Q: I have a nanobody designed against the quinol monooxygenase YgiN. How does it sit on the target?

Target: MTEPLVLVATMVAKPGQEELVEKTLTAALPAVHAEPGCLRYALHRKAGTTGEFVMIEKWASQEALGAHMKGAAMREVGTTLAQALTGPPHLVFLDALPAGDLNAGAH

Starting nanobody: QLQLVESGGGLVQAGGSMRLSCAASGFSDDYFYGWHRQAPGKQRELVAKIWVRYISYDDSVKGRFTISRDNTKNTVYLQMNSLKVEDTAVYYCAAKNFVDPYGKTYWGQGTQVTVSS

Modelled complex:
């Protein structure tokens, strides 16, 4: 039985590239949301910044995440993001510790 | 069997160039790769990383070192130009599965690079 993957990806835009990164990521959302195994893919900006973006993600399996990272949506944005970001996205994988209320205590 | 084998190290004069190779046997396309180095008495440090389309370098080597990958040969390269004495170290190739947070990092045995003045 395959456990879902939960991760947080942080992306820092180069100075002057903040709007480009935001537009590029926003435009990709509908396609990523349609990908098999995409359970959550939610774009955020780190509060108090103009160019630090955070994607909160949940994928049904390692296979689904791997397909996403190699998929058409990421290929479309990848040339722009590779040049507009200060470095690779920083990924933090999370182990869920569900407890309490079903809605409030589970992601 | 997953294996990383470095080659191409040796002795070079300051200002010279050298290319390191890392043959990656058995790795799928879900891995990212890096070159690390360890000078005597120092901790191993990341020098360059290649992940899908993203490339990053330590500030001390930007503009002098270039990481690349040949997918047809499953080989990762580090081109080192304008070498300095402080680049002297054992260089290690590393690989980690980018979709498996519990997977281990694979390391080669290392190749010595010595830069003489």
């Amino acid at each position: 039985m395959t456990e879902p993957l939960v991760l947080v990806a942080t992306m820092v835009a180069k100075p002057g590239q903040e709007e480009l990164v935001e537009k590029t990521l926003t435009a990709a959302l509908p396609a990523v949301h349609a990908e098999p195994g995409c359970l959550r893919y939610a774009l955020h900006r780190k509060a108090g910044t103009t160019g630090e973006f955070v994607m909160i993600e949940k994928w049904a399996s390692q296979e689904a995440l791997g397909a996403h990272m190699k998929g058409a949506a990421m290929r479309e944005v990848g040339t722009t993001l590779a040049q507009a970001l200060t470095g690779p996205p920083h990924l933090v994988f999370l182990d869920a510790l569900p407890a309490g209320d079903l809605n409030a205590g589970a992601h | 069997q997953l294996q990383l084998v470095e080659s191409g190290g040796g002795l070079v004069q300051a200002g010279g160039s050298m290319r390191l190779s890392c043959a990656a046997s058995g790795f799928s396309d879900d891995y990212f790769y890096g070159w690390h180095r360890q000078a005597p008495g120092k901790q191993r440090e990341l020098v360059a990383k290649i992940w899908v389309r993203y490339i990053s370098y330590d500030d001390s080597v930007k503009g002098r070192f270039t990481i690349s990958r040949d997918n047809t040969k499953n080989t990762v390269y580090l081109q080192m130009n304008s070498l300095k004495v402080e680049d002297t170290a054992v260089y290690y190739c590393a690989a980690k599965n980018f979709v498996d947070p519990y997977g281990k990092t694979y390391w080669g045995q290392g190749t010595q690079v010595t830069v003489s003045s």

A: Its CDR1 forms salt bridges from Asp29 and Asp30 to target Lys70. CDR2 lies against a largely nonpolar surface that includes target Met69, Ala82, Pro88 and Pro89, and CDR3 reaches from target Gln62 and Leu65 to Phe93 and Asp95. Numbering is sequential along each chain, with no antibody scheme. All structures and binding effects here are computed predictions, not experimental findings. Each step starts from the baseline, the best design so far.

Q: Binder Val99 touches target Gln62 and Leu65, and binder Tyr102 hydrogen-bonds to target Asp95. What would you expect from V99T/Y102N?

A: Expect weaker binding, likely. No reliable pose emerges, though lost nonpolar surface or shorter reach could be responsible.

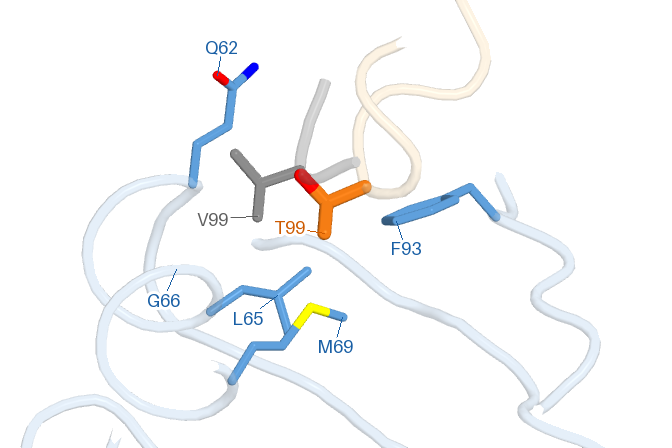
V99T overlaid on the earlier pose near target Gln62 and Leu65, with the old side chain gray, the new one orange and target residues blue. The close-ups each come from a single predicted structure, whose polar contacts are dashed; only those that persist from model to model count as bonds in the text.

Q: Binder Pro101 rests on target Phe93. Hypothetically, would changing it along with Val99, as V99W/P101V, leave this nanobody worse at binding the target or better?

A: Worse, by prediction, with no dependable pose. Tryptophan may crowd the target helix, or losing proline may loosen the loop.

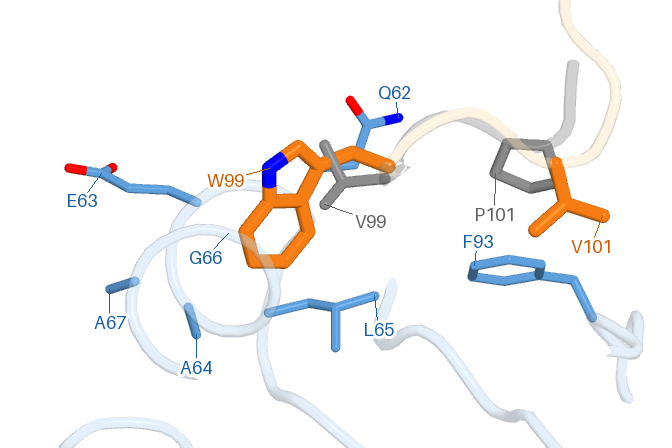
V99W/P101V overlaid on the earlier pose near target Gln62, Leu65 and Phe93.

Q: P101N/Y102H replaces the partners of target Phe93 and Asp95. Does it gain or lose affinity?

A: It loses predicted affinity. Its placement is uncertain, but asparagine may suit an aromatic neighbor poorly, and histidine may fall short of the aspartate.

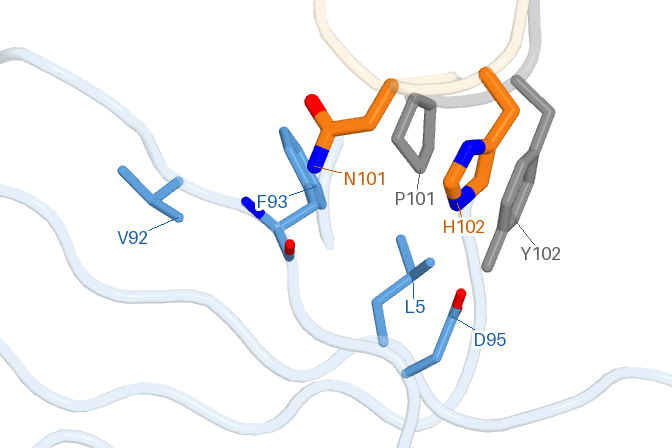
P101N/Y102H overlaid on the earlier pose near target Phe93 and Asp95.

Q: How would V99Q/Y102K, at the contacts with target Leu65 and Asp95, change the interaction?

A: It would weaken it, the model suggests. Lysine could in principle pair with aspartate, but no trustworthy pose supports that.

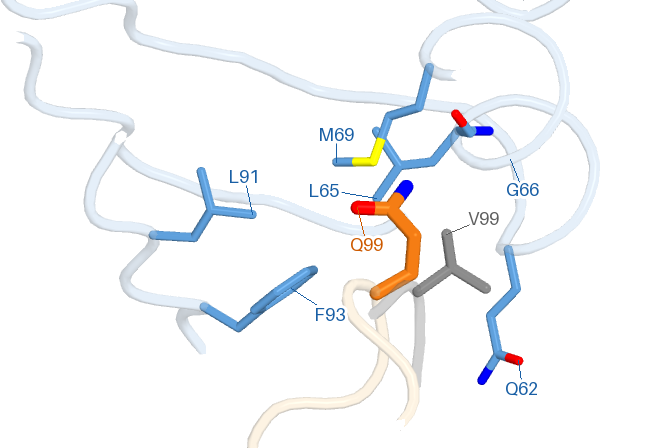
V99Q overlaid on the earlier pose near target Gln62 and Leu65.

Q: Binder Trp51 lies against target Met69, Pro88, Pro89 and Leu91. Does W51F strengthen or weaken the complex?

A: It weakens the modelled complex, so the start remains the baseline. Without a settled pose, the reason is unclear.

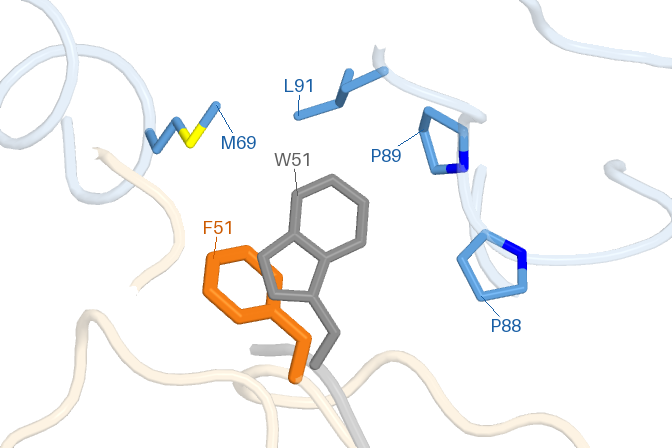
W51F overlaid on the earlier pose near target Met69, Pro88, Pro89 and Leu91.

Q: Binder Val52 has no steady contact, while Tyr54 meets target Leu81, Ala82, Pro88 and Pro89. Before I order V52L/Y54W, does it hurt binding?

A: No, it is predicted to help greatly, and it becomes the baseline. Leu52 reaches target Met69 and Trp54 covers target Ala82 and both prolines, though binder Trp51 lets go of target Pro89. More buried nonpolar surface is a plausible reason, but neither swap can take the credit alone.

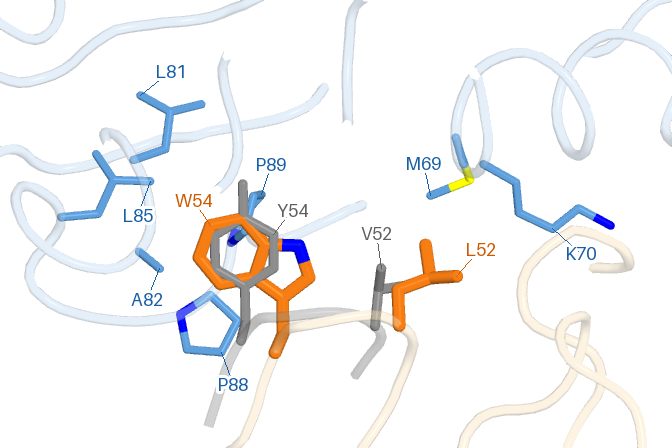
V52L/Y54W with target Met69, Ala82, Pro88 and Pro89.

Q: Here binder Asp100 hydrogen-bonds to target Gln62, and Pro101 still meets target Phe93. What should I expect from D100E/P101A?

A: Expect much weaker binding. The pose is unresolved; the longer acid or the missing proline ring may unsettle CDR3.

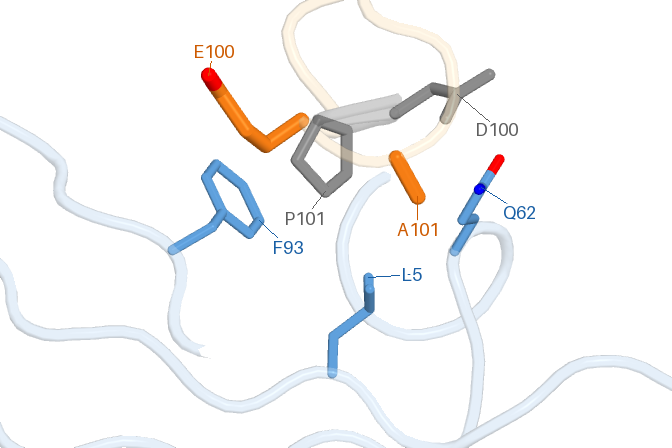
D100E/P101A overlaid on the earlier pose near target Gln62 and Phe93.

Q: Binder Ile55 and Ser56 have no steady contacts in this baseline. Would I55L/S56M give a worse binder or a better one?

A: Neither, by prediction, so the baseline stays. Met56 reaches target Pro88, apparently to little effect, and Leu55 finds no lasting partner.

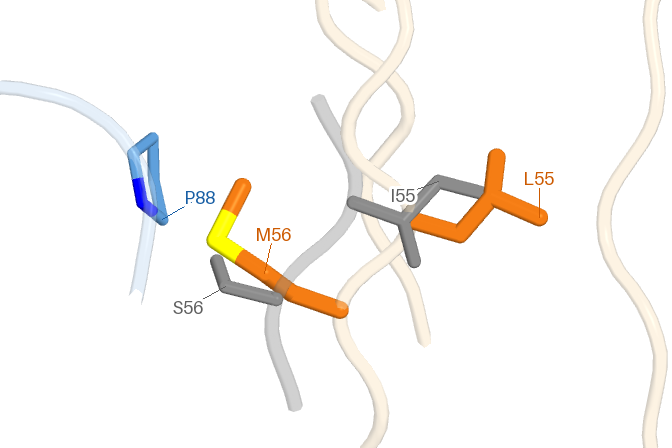
I55L/S56M with target Pro88.

Q: Binder Arg53 touches target Gly78. Does R53W gain or lose affinity?

A: Neither; computed affinity is about unchanged, and the swap is not kept. Tryptophan adds contacts with target Met74 and Arg75, so extra coverage here seems to offer little.

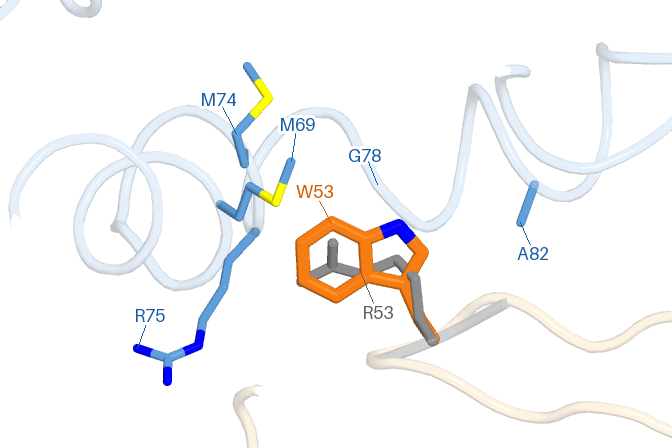
R53W with target Met74, Arg75 and Gly78.

Q: How would V99A/Y102W change things, where the old residues meet target Gln62, Leu65 and Asp95?

A: It would sharply weaken predicted binding, leaving no reliable pose. Alanine offers less packing and tryptophan lacks tyrosine's hydroxyl, but this step cannot separate the two.

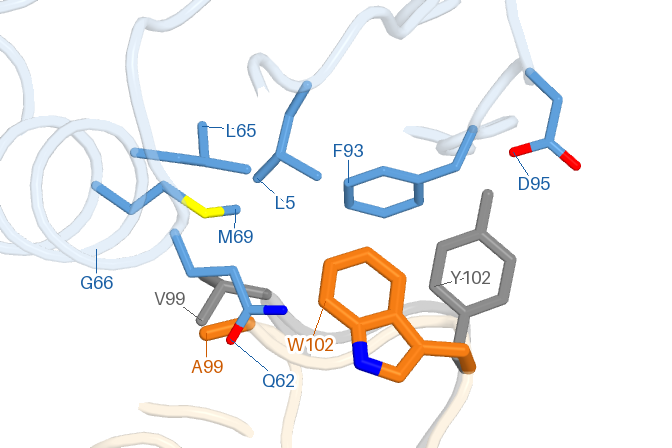
V99A/Y102W overlaid on the earlier pose near target Gln62, Leu65 and Asp95.

Q: Binder Trp54 covers target Ala82, Pro88 and Pro89, and binder Phe98 touches target Met69. Does W54L/F98I strengthen or weaken the complex?

A: It weakens it in the model. Leu54 meets target Ala82, Leu85 and Pro88, and Ile98 keeps target Met69. Elsewhere, binder Phe32 and Lys49 gain contacts while Trp51 and Arg53 lose some. Smaller side chains may fill the space less well than the rings.

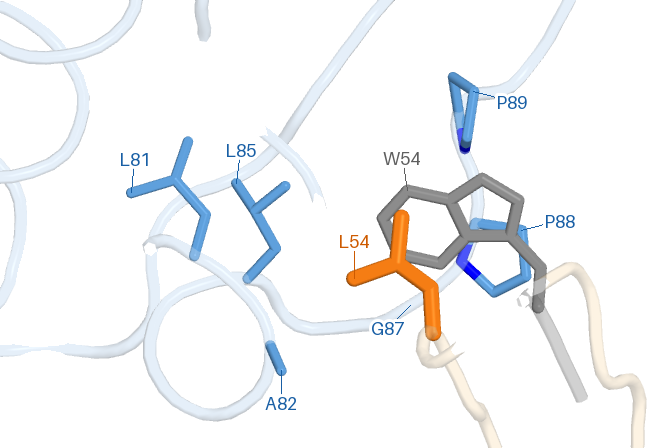
W54L with target Ala82, Leu85, Pro88 and Pro89.

Q: S56I/Y102M replaces an idle serine and the partner of target Asp95. Does it hurt?

A: Yes, predicted binding suffers badly. Ile56 gains target Pro88, but Met102 holds nothing steadily. Since methionine at binder position 56 is tolerated, the lost tyrosine interaction is the likelier cause.

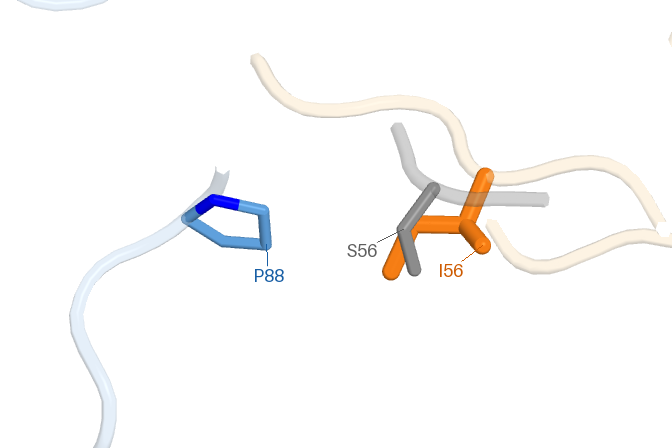
S56I with target Pro88.

Q: What would you expect from V99I alone, where valine sits against target Gln62 and Leu65?

A: Expect weaker binding, likely. Isoleucine keeps both partners, so the contacts don't explain the drop.

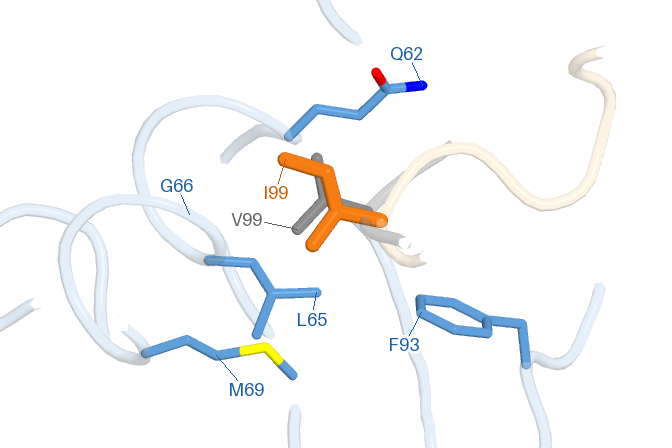
V99I with target Gln62 and Leu65.

Q: Binder Asp30 forms a salt bridge with target Lys70, and Arg53 touches target Gly78. With D30N/R53V, would the nanobody hold the target less well or better?

A: Better, by prediction, and it becomes the baseline. Asn30 hydrogen-bonds to the lysine and Val53 keeps the glycine contact. Removing a positive charge near target Arg75 might help, though neither swap is isolated.

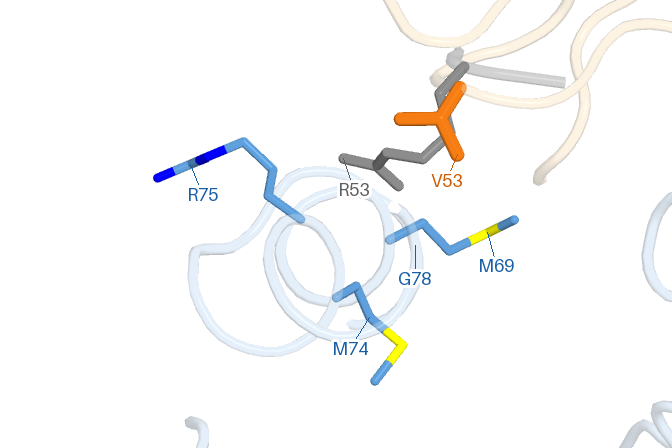
R53V with target Arg75 and Gly78.

Q: F98D/Y102T changes the partners of target Met69 and Asp95. Does it gain or lose affinity?

A: It loses computed affinity. Asp98 only grazes target Met69, Leu91 and Phe93, and Thr102 has no stable contact. Binder Val99 picks up target Met69, but binder Asp29 loses its salt bridge and Asp100 its hydrogen bond. A charge probably suits this oily patch poorly, and threonine may be too short.

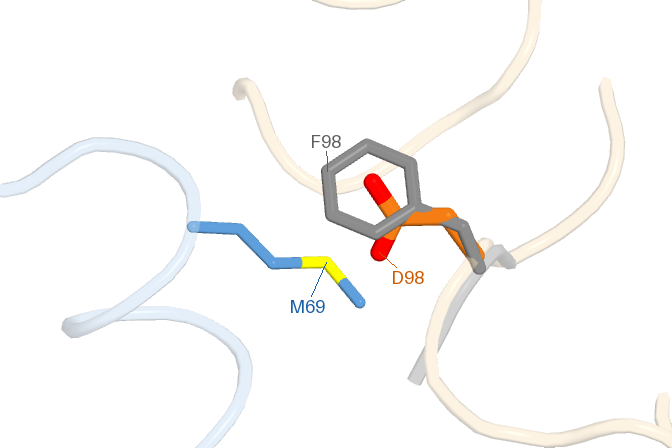
F98D with target Met69.

Q: Binder Leu52 rests on target Met69, and Ile55 just brushes target Pro88. How would L52W/I55F change the interaction?

A: It would weaken it greatly, according to the model. Trp52 hydrogen-bonds to the backbone of target Met69 and lies against target Met74 and Arg75, while Phe55 has no steady partner. These new contacts may not make up for leucine's fit.

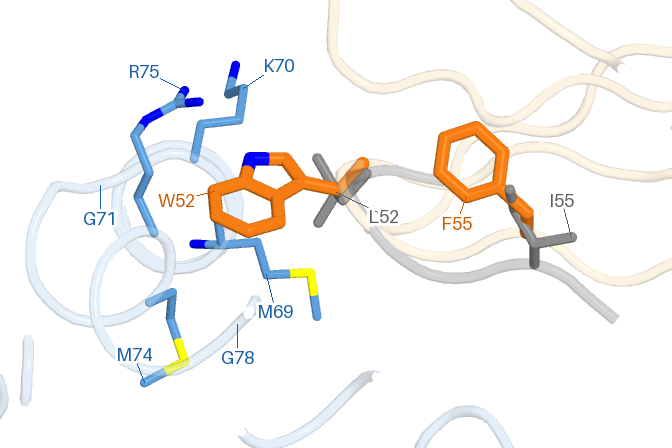
L52W/I55F with target Met69, Met74 and Arg75.

Q: Binder Trp51 now touches target Met69, Pro88 and Leu91. Does W51V strengthen or weaken the complex?

A: It strengthens the predicted complex and becomes the baseline. Val51 makes no steady contact, but binder Trp54 gains target Gly78 and Phe98 gains target Lys70, while Asp100 loses its hydrogen bond to target Gln62. A small residue may let its neighbors settle. Phenylalanine, which fares worse in the starting design, is still bulky and has different neighbors there.

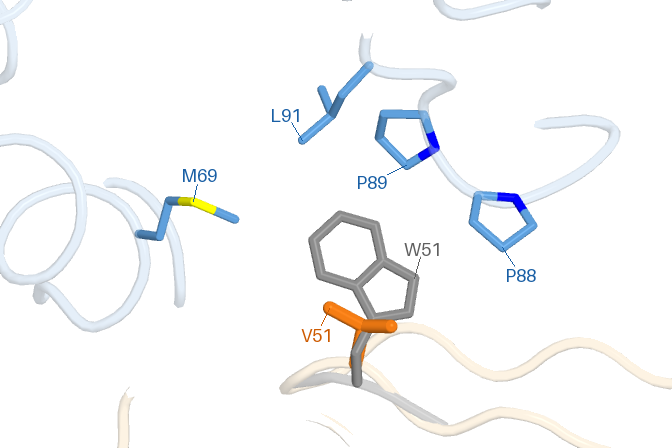
W51V with target Met69, Pro88 and Leu91.

Q: Binder Val99 still meets target Gln62 and Leu65. Before I order V99I on this baseline, does it hurt?

A: Yes, modelled binding suffers again. Isoleucine keeps both contacts and adds target Gly66, which may mean crowding against the helix.

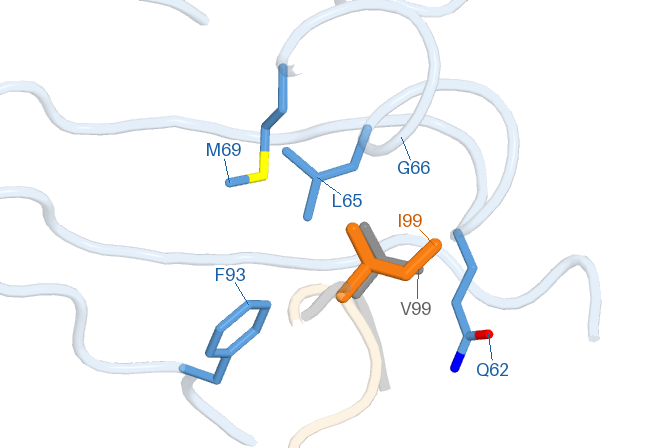
V99I with target Gln62, Leu65 and Gly66.

Q: What would you expect from V99A at that same spot?

A: Expect roughly unchanged binding, so valine stays. Ala99 keeps only target Leu65, but binder Asp100 regains its bond to target Gln62 and Pro101 reaches target Leu5, perhaps compensating. This points to Y102W as the trouble in V99A/Y102W, although the baselines differ.

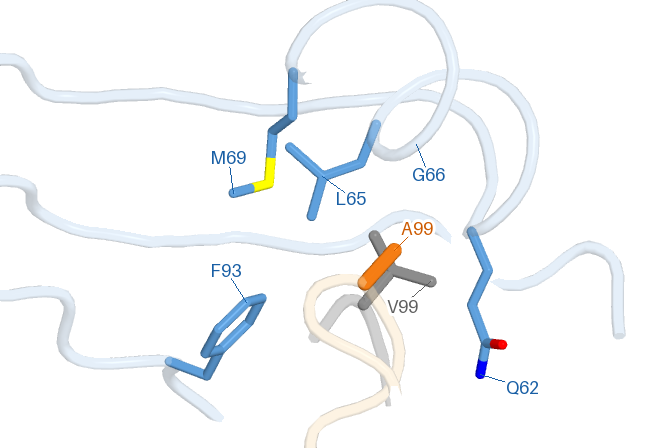
V99A with target Gln62 and Leu65.

Q: Which design comes out best overall?

A: The one carrying D30N/W51V/V52L/R53V/Y54W. It is predicted to bind far better than the start, with a confidently modelled interface.

Its sequence: QLQLVESGGGLVQAGGSMRLSCAASGFSDNYFYGWHRQAPGKQRELVAKIVLVWISYDDSVKGRFTISRDNTKNTVYLQMNSLKVEDTAVYYCAAKNFVDPYGKTYWGQGTQVTVSS

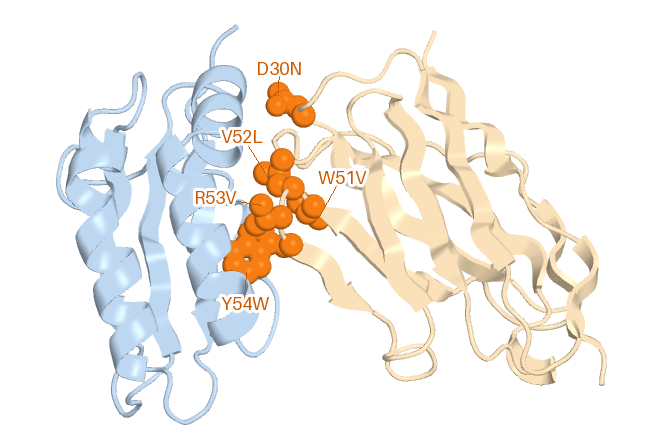
The whole final complex, with the target pale blue, the binder pale orange and side chains that differ from the start as orange spheres.

Q: So what does this target want from a binder?

A: The predictions favor nonpolar CDR2 packing, with Leu52 on target Met69 and Trp54 spanning target Gly78, Leu81, Ala82, Leu85, Pro88 and Pro89, alongside compact valines at binder positions 51 and 53. In CDR1, they favor acidic Asp29 and polar Asn30 around target Lys70.

In CDR3, they favor keeping aromatic Phe98 on target Met69, a small valine or alanine at 99 against target Leu65, Asp100 beside target Gln62, Pro101 on target Phe93, and Tyr102 hydrogen-bonded to target Asp95.

They disfavor anything larger than valine at binder position 99. Judging only from paired swaps, they also disfavor replacing Pro101 or Tyr102, putting an acid at 98, shrinking 54 to leucine or enlarging 52 to tryptophan. Extra contacts from 53 or 56 bring no predicted gain, so fit appears to matter more than touching more of the target.